Side-chain swaps in a nanobody directed at a bacterial GGDEF domain-containing protein

The target was a bacterial GGDEF domain-containing protein, with the sequence: MEFSNDGIRDSLTGLMAPSLFYESADRLRSWADRKGESLALIAIDAENCDADQLISVARGMTAELRGGDLLTRIGQQKFALLLLGDRSSAGHVIFRLENTIKPRLSFRSIELDQGESIASALNRLNI

The starting nanobody, numbered sequentially rather than by antibody convention, was: ELQLVESGGGLVQAGGSLTVSCAASGDGSKKESMGWSRQAPGKERELVAEIEDDGEDHYADTVKGRFTISRDNAKNTLYLQMNSLKPEDTAMYYCAAMKEEDDIFNVHWGQGTQVTVSG

All structures and binding outcomes described here were computed, not measured.

1. Swapping the binder's Asp103 to Ile, in CDR3, gave a far better predicted binder, which became the incumbent. The starting nanobody could not be placed reliably on the target. In the mutant, Ile103 lay against target Arg108, Ile110 and Leu125 and formed a main-chain hydrogen bond with Ser109. This largely nonpolar patch probably suited a hydrocarbon better than a carboxylate.

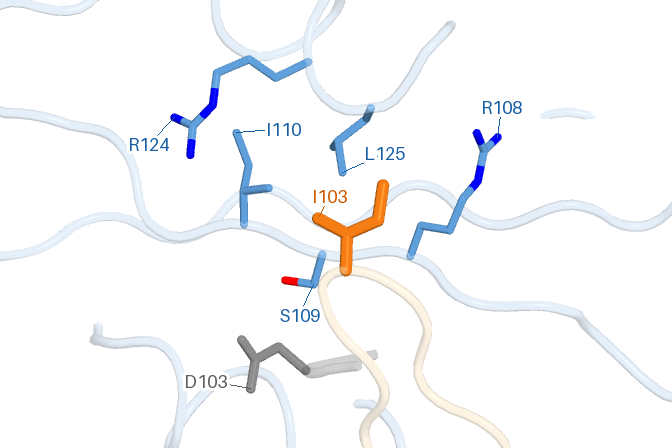
Asp103 (gray, old binder overlaid on the new pose) to Ile (orange), with target Arg108, Ser109, Ile110 and Leu125 in blue. Here and below, any dashes link polar atoms that lie close in one sampled model; only those that persist from model to model count as bonds in the text.

2. Changing Ile103 to Tyr made predicted binding far weaker. Tyrosine kept the bond to target Ser109 and contact with Ile110 but lost Arg108 and Leu125, while binder Asp102 and Phe105 disengaged from target Arg87. The ring was perhaps too bulky for the patch.

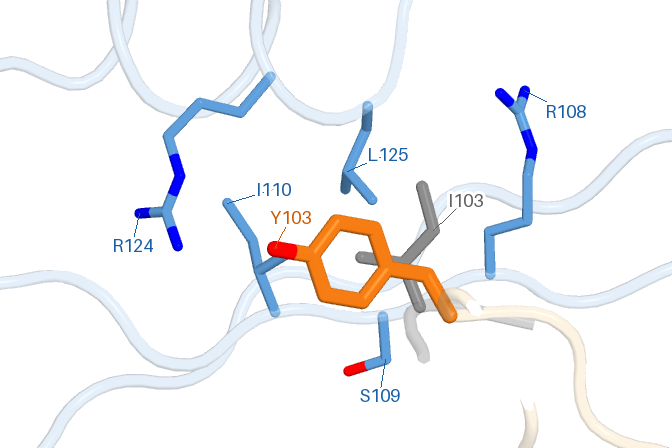
Ile103 to Tyr, beside target Arg108, Ser109, Ile110 and Leu125.

3. The Met98 to Leu mutant, in CDR3, had higher predicted affinity and became the incumbent. Methionine had touched target Gly91, Ile94 and Phe95, whereas leucine retained only Gly91. Binder Glu52 gained contact with target His92, but the contacts alone did not clearly explain the improvement.

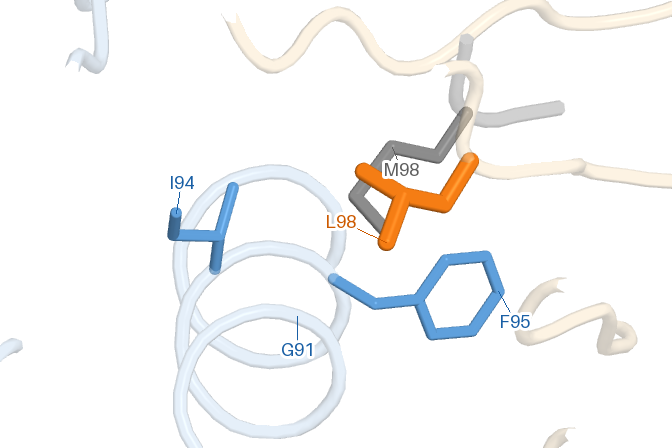
Met98 to Leu, with target Gly91, Ile94 and Phe95.

4. In CDR1, Ser33 to Ile strengthened predicted binding and was carried forward. Serine had met only target Phe95; isoleucine also reached Gly91 and His92, plausibly burying more of that helix face.

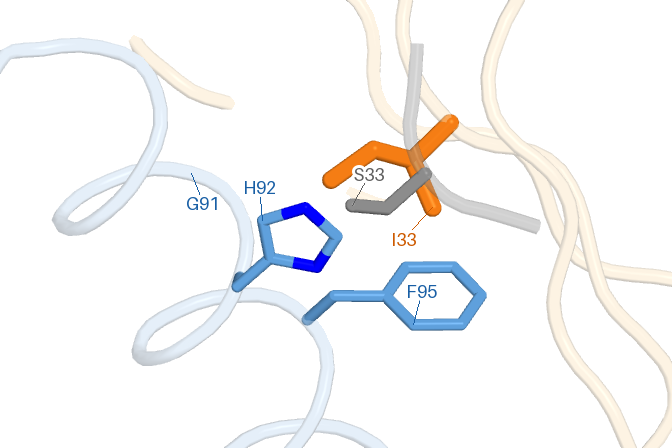
Ser33 to Ile, facing target Gly91, His92 and Phe95.

5. Swapping Phe105 to Tyr, in CDR3, left predicted affinity about the same, and the incumbent stood. Both rings touched target Gly91, Ile94 and Ser109, and the main-chain bond to Phe107 persisted. Contact with target Arg87 lapsed, and the hydroxyl found no evident partner.

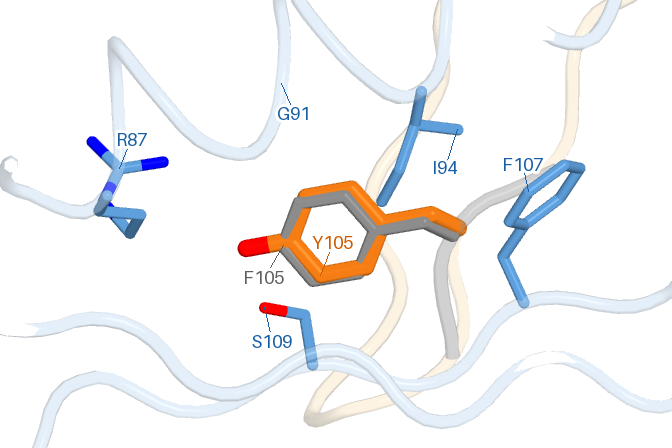
Phe105 to Tyr, among target Arg87, Gly91, Ile94, Phe107 and Ser109.

6. Leu98 to Ile produced a poorer predicted binder. Isoleucine touched target Phe95 in addition to Gly91, so lost contact was not the explanation. Branching nearer the backbone may have fitted this position less well.

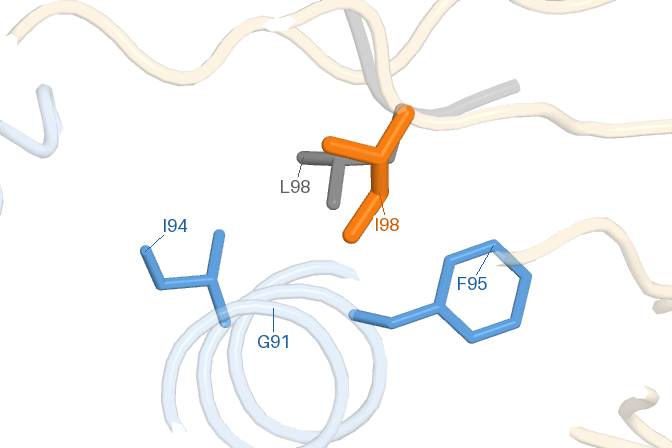
Leu98 to Ile, with target Gly91, Ile94 and Phe95.

7. With Asp57 to Lys, in CDR2, predicted binding was essentially unchanged, and the swap was not kept. Neither residue made steady contact with the target, which probably explained why reversing the charge mattered so little.

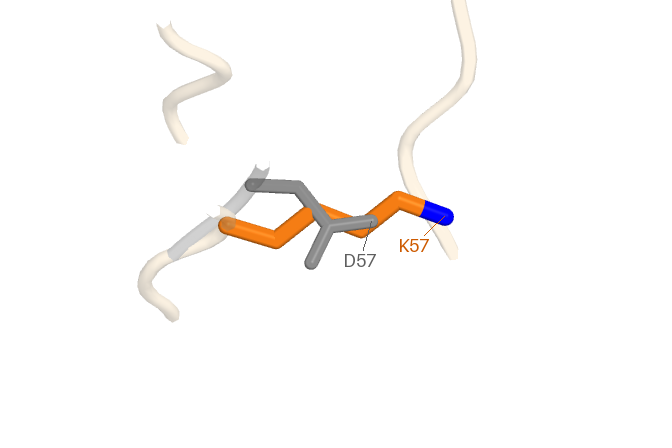
Asp57 to Lys, with no target residue near enough to draw.

8. Ile103 to Gly lowered predicted affinity sharply. Glycine only grazed target Arg108 and Ser109, losing Ile110, Leu125 and the main-chain bond, and binder Asp102 lost its bond to target Arg87. Binder Ile104 now met target Arg108, apparently too little to replace the missing side chain.

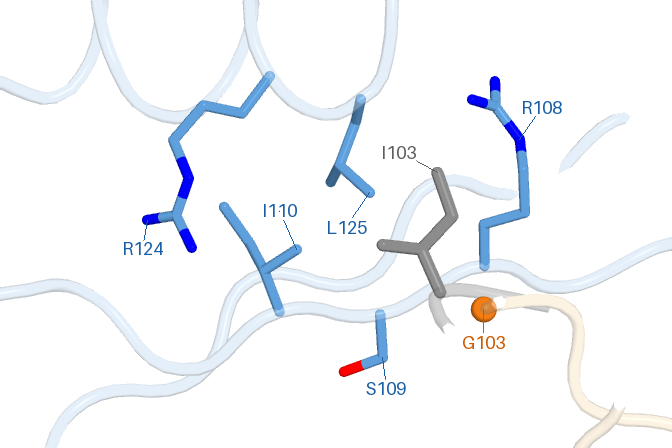
Ile103 to Gly, beside target Arg108, Ser109, Ile110 and Leu125.

9. The Leu98 to Gly mutant was a far poorer predicted binder. Contact with target Gly91 gave way to a faint touch on Phe95. Binder Ile103 also lost target Leu125, and binder Phe105 lost target Arg87 and Ser109, suggesting that leucine helped hold CDR3 in shape.

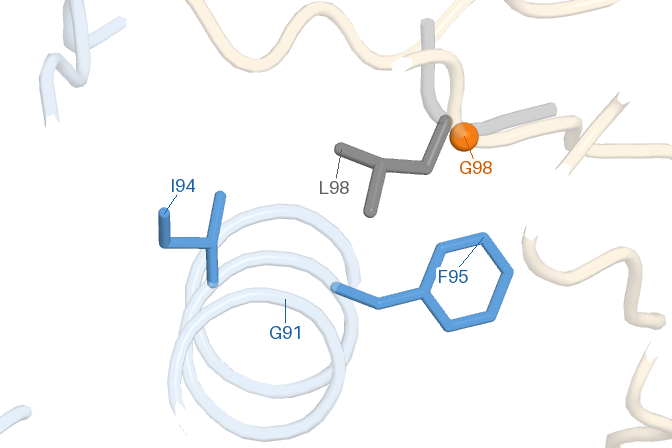
Leu98 to Gly, with target Gly91, Ile94 and Phe95.

10. After the swap of Ile33 to Tyr, predicted binding was weaker. Tyrosine preserved the contacts with target Gly91, His92 and Phe95 and added hydrogen bonds to Ser88. However, binder Glu52 lost its hydrogen bond and packing with target His92, possibly because the ring crowded it out.

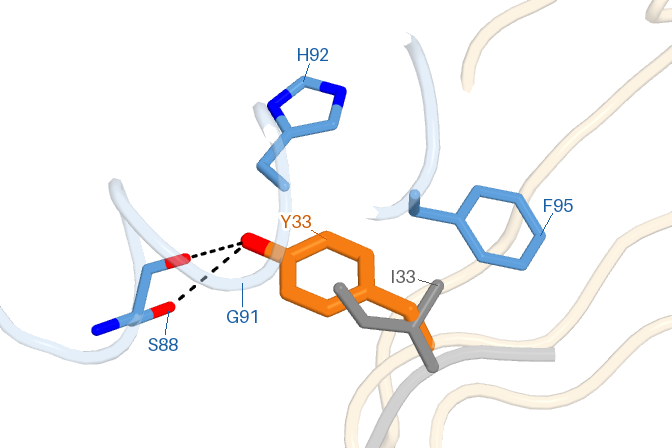
Ile33 to Tyr, facing target Ser88, Gly91, His92 and Phe95.

11. Ala97 to Ser, in CDR3, gave a comparable predicted binder and was not retained. Either side chain merely brushed target Phe95. A new contact between binder Leu47 and target Arg96 brought no evident benefit.

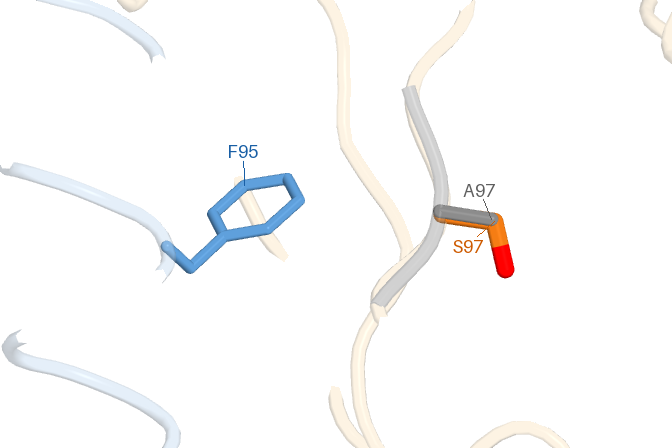
Ala97 to Ser, near target Phe95.

12. Changing Asp102 to Gln, in CDR3, left predicted affinity level with that of the incumbent, which stayed. The hydrogen bond to target Arg87 survived, presumably because it used the binder's backbone and did not need the acidic side chain.

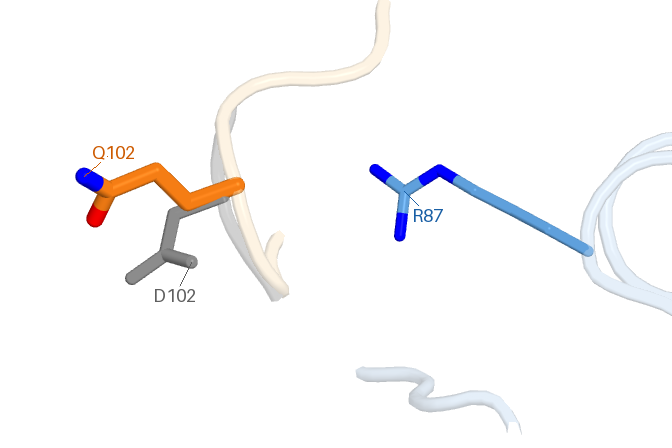
Asp102 to Gln, beside target Arg87.

13. Met34 to Glu, in CDR1, made no appreciable difference to predicted binding and was set aside. Both residues scarcely reached target Phe95, so the charge probably lay outside the packed interface. Binder Leu47 again gained contact with target Arg96.

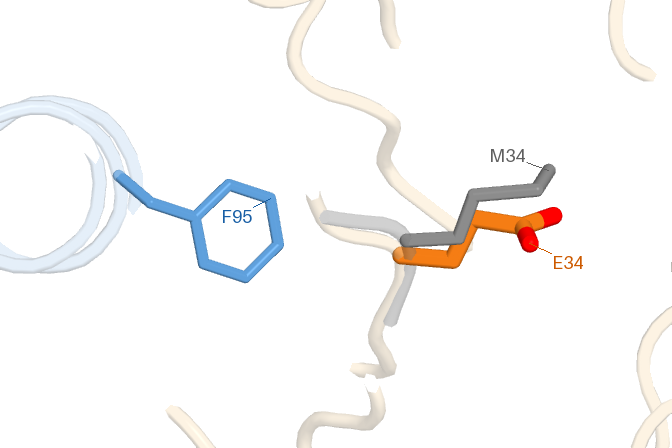
Met34 to Glu, near target Phe95.

14. At the base of CDR3, Ala96 to Leu yielded a better predicted binder and a new incumbent. Both side chains rested against target Phe95, but binder Leu98 now joined that contact, and binder Arg45 gained hydrogen bonds to the backbone of target Glu98 and Asn99. The larger residue may have filled space around the ring and settled the neighbouring framework.

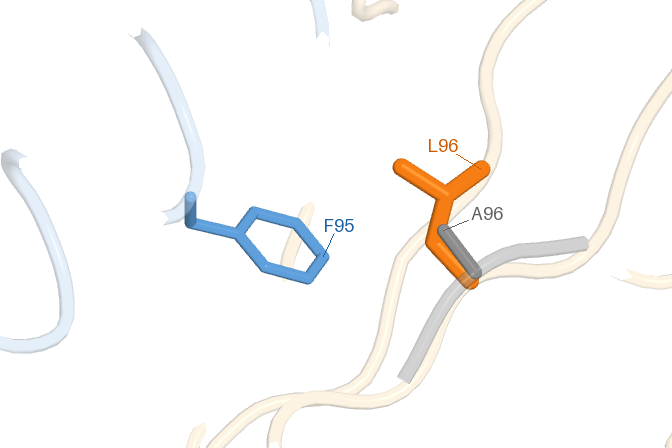
Ala96 to Leu, with target Phe95.

15. Swapping Phe105 to Leu lowered predicted affinity. Leucine kept target Ile94 and Ser109 and the main-chain bond to Phe107, but no longer reached Arg87 or Gly91. Since tyrosine had been tolerated, an aromatic ring seemed better able to span the target's helix and strand.

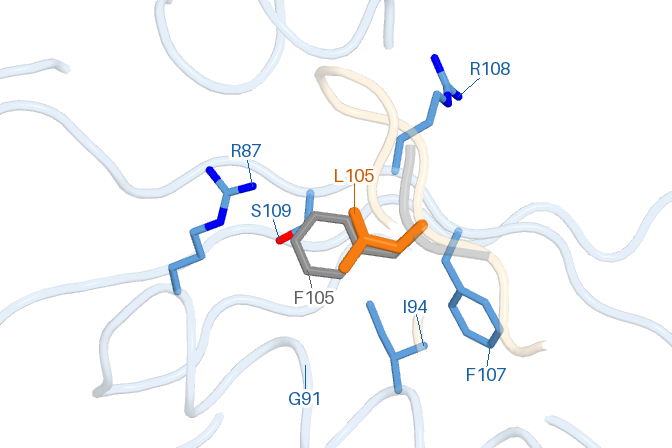
Phe105 to Leu, among target Arg87, Gly91, Ile94, Phe107 and Ser109.

16. With Asp102 to Pro, predicted binding was far weaker. The backbone bond to target Arg87 disappeared, and binder Ile104 replaced Ile103 as the main-chain partner of target Ser109. Further away, binder Arg45 lost its bond to target Asn99, and binder Glu50 left target Phe95. Proline's constrained backbone probably shifted the loop's register.

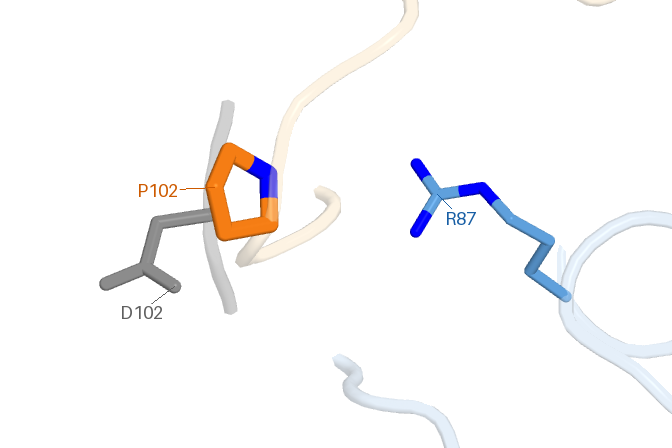
Asp102 to Pro, with the old binder overlaid on the new pose, beside target Arg87.

17. The Ile33 to Ala mutant was a poorer predicted binder. Like the original serine, alanine reached target Phe95 but not Gly91 or His92, and binder Phe105 also lost target Gly91. A methyl group was apparently too small to cover this surface.

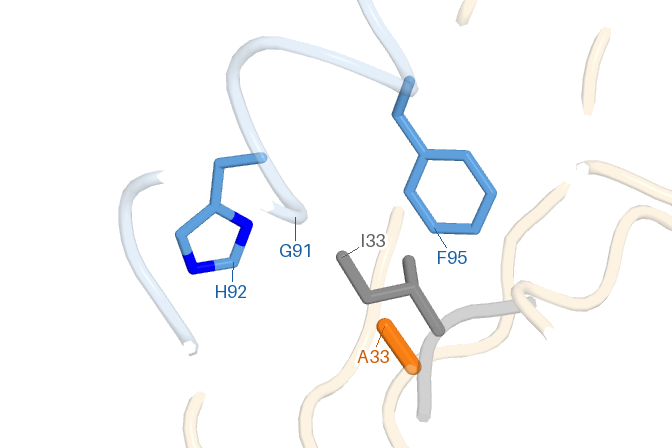
Ile33 to Ala, facing target Gly91, His92 and Phe95.

18. Val107 to His, in CDR3, gave much lower predicted affinity. Histidine kept target Glu98 but exchanged target Phe95 for target Phe107. Binder Arg45 lost its bond to target Asn99 and binder Phe105 left target Gly91, although binder Glu52 gained a bond to target Ser88. The larger, more polar ring likely disturbed the surrounding packing.

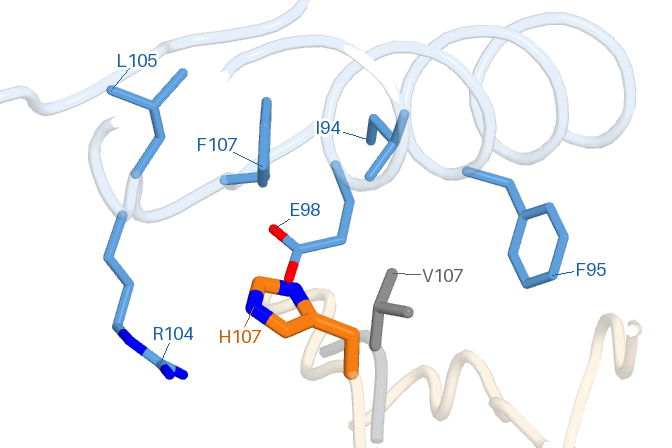
Val107 to His, with target Ile94, Phe95, Glu98 and Phe107.

The best design overall combined Ser33 to Ile, Ala96 to Leu, Met98 to Leu and Asp103 to Ile. It was a far better predicted binder than the start, with a confidently modelled interface.

Its sequence was: ELQLVESGGGLVQAGGSLTVSCAASGDGSKKEIMGWSRQAPGKERELVAEIEDDGEDHYADTVKGRFTISRDNAKNTLYLQMNSLKPEDTAMYYCLALKEEDIIFNVHWGQGTQVTVSG

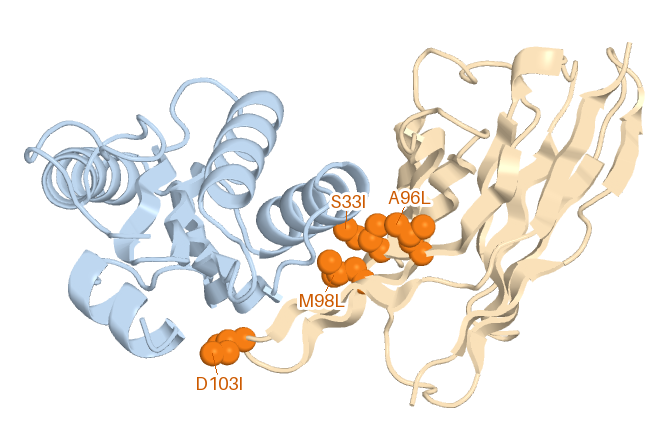
The final complex, with the target pale blue, the binder pale orange and the side chains differing from the start as orange spheres.

The predictions favored a nonpolar cover over the target helix bearing Gly91, Ile94 and Phe95. On the binder, this meant a medium-sized isoleucine at 33, leucines at 96 and 98, an aromatic ring at 105 and a compact valine at 107. They also favored main-chain pairing of binder residues 103 and 105 with target Ser109 and Phe107, with isoleucine at 103 filling the patch formed by target Arg108, Ile110 and Leu125.

Polar contacts surrounded this core in the final model, although their side chains were not varied. Binder Glu50 and Glu52 hydrogen-bonded to target His92, and framework residues Ser37, Arg45 and Trp109 engaged target Glu98 or Asn99. Binder Glu44 and Glu100 formed salt bridges with target Lys102 and Arg87, respectively.

In the binder, the predictions most strongly disfavored glycine at 98 or 103, proline at 102, tyrosine at 103 and histidine at 107. They also argued against small residues or tyrosine at 33, isoleucine at 98 and leucine at 105, and were indifferent to the swaps tried at 34, 57 and 97. Overall, they favored close nonpolar fit and an undisturbed CDR3 backbone over new hydrogen bonds gained at the expense of existing contacts.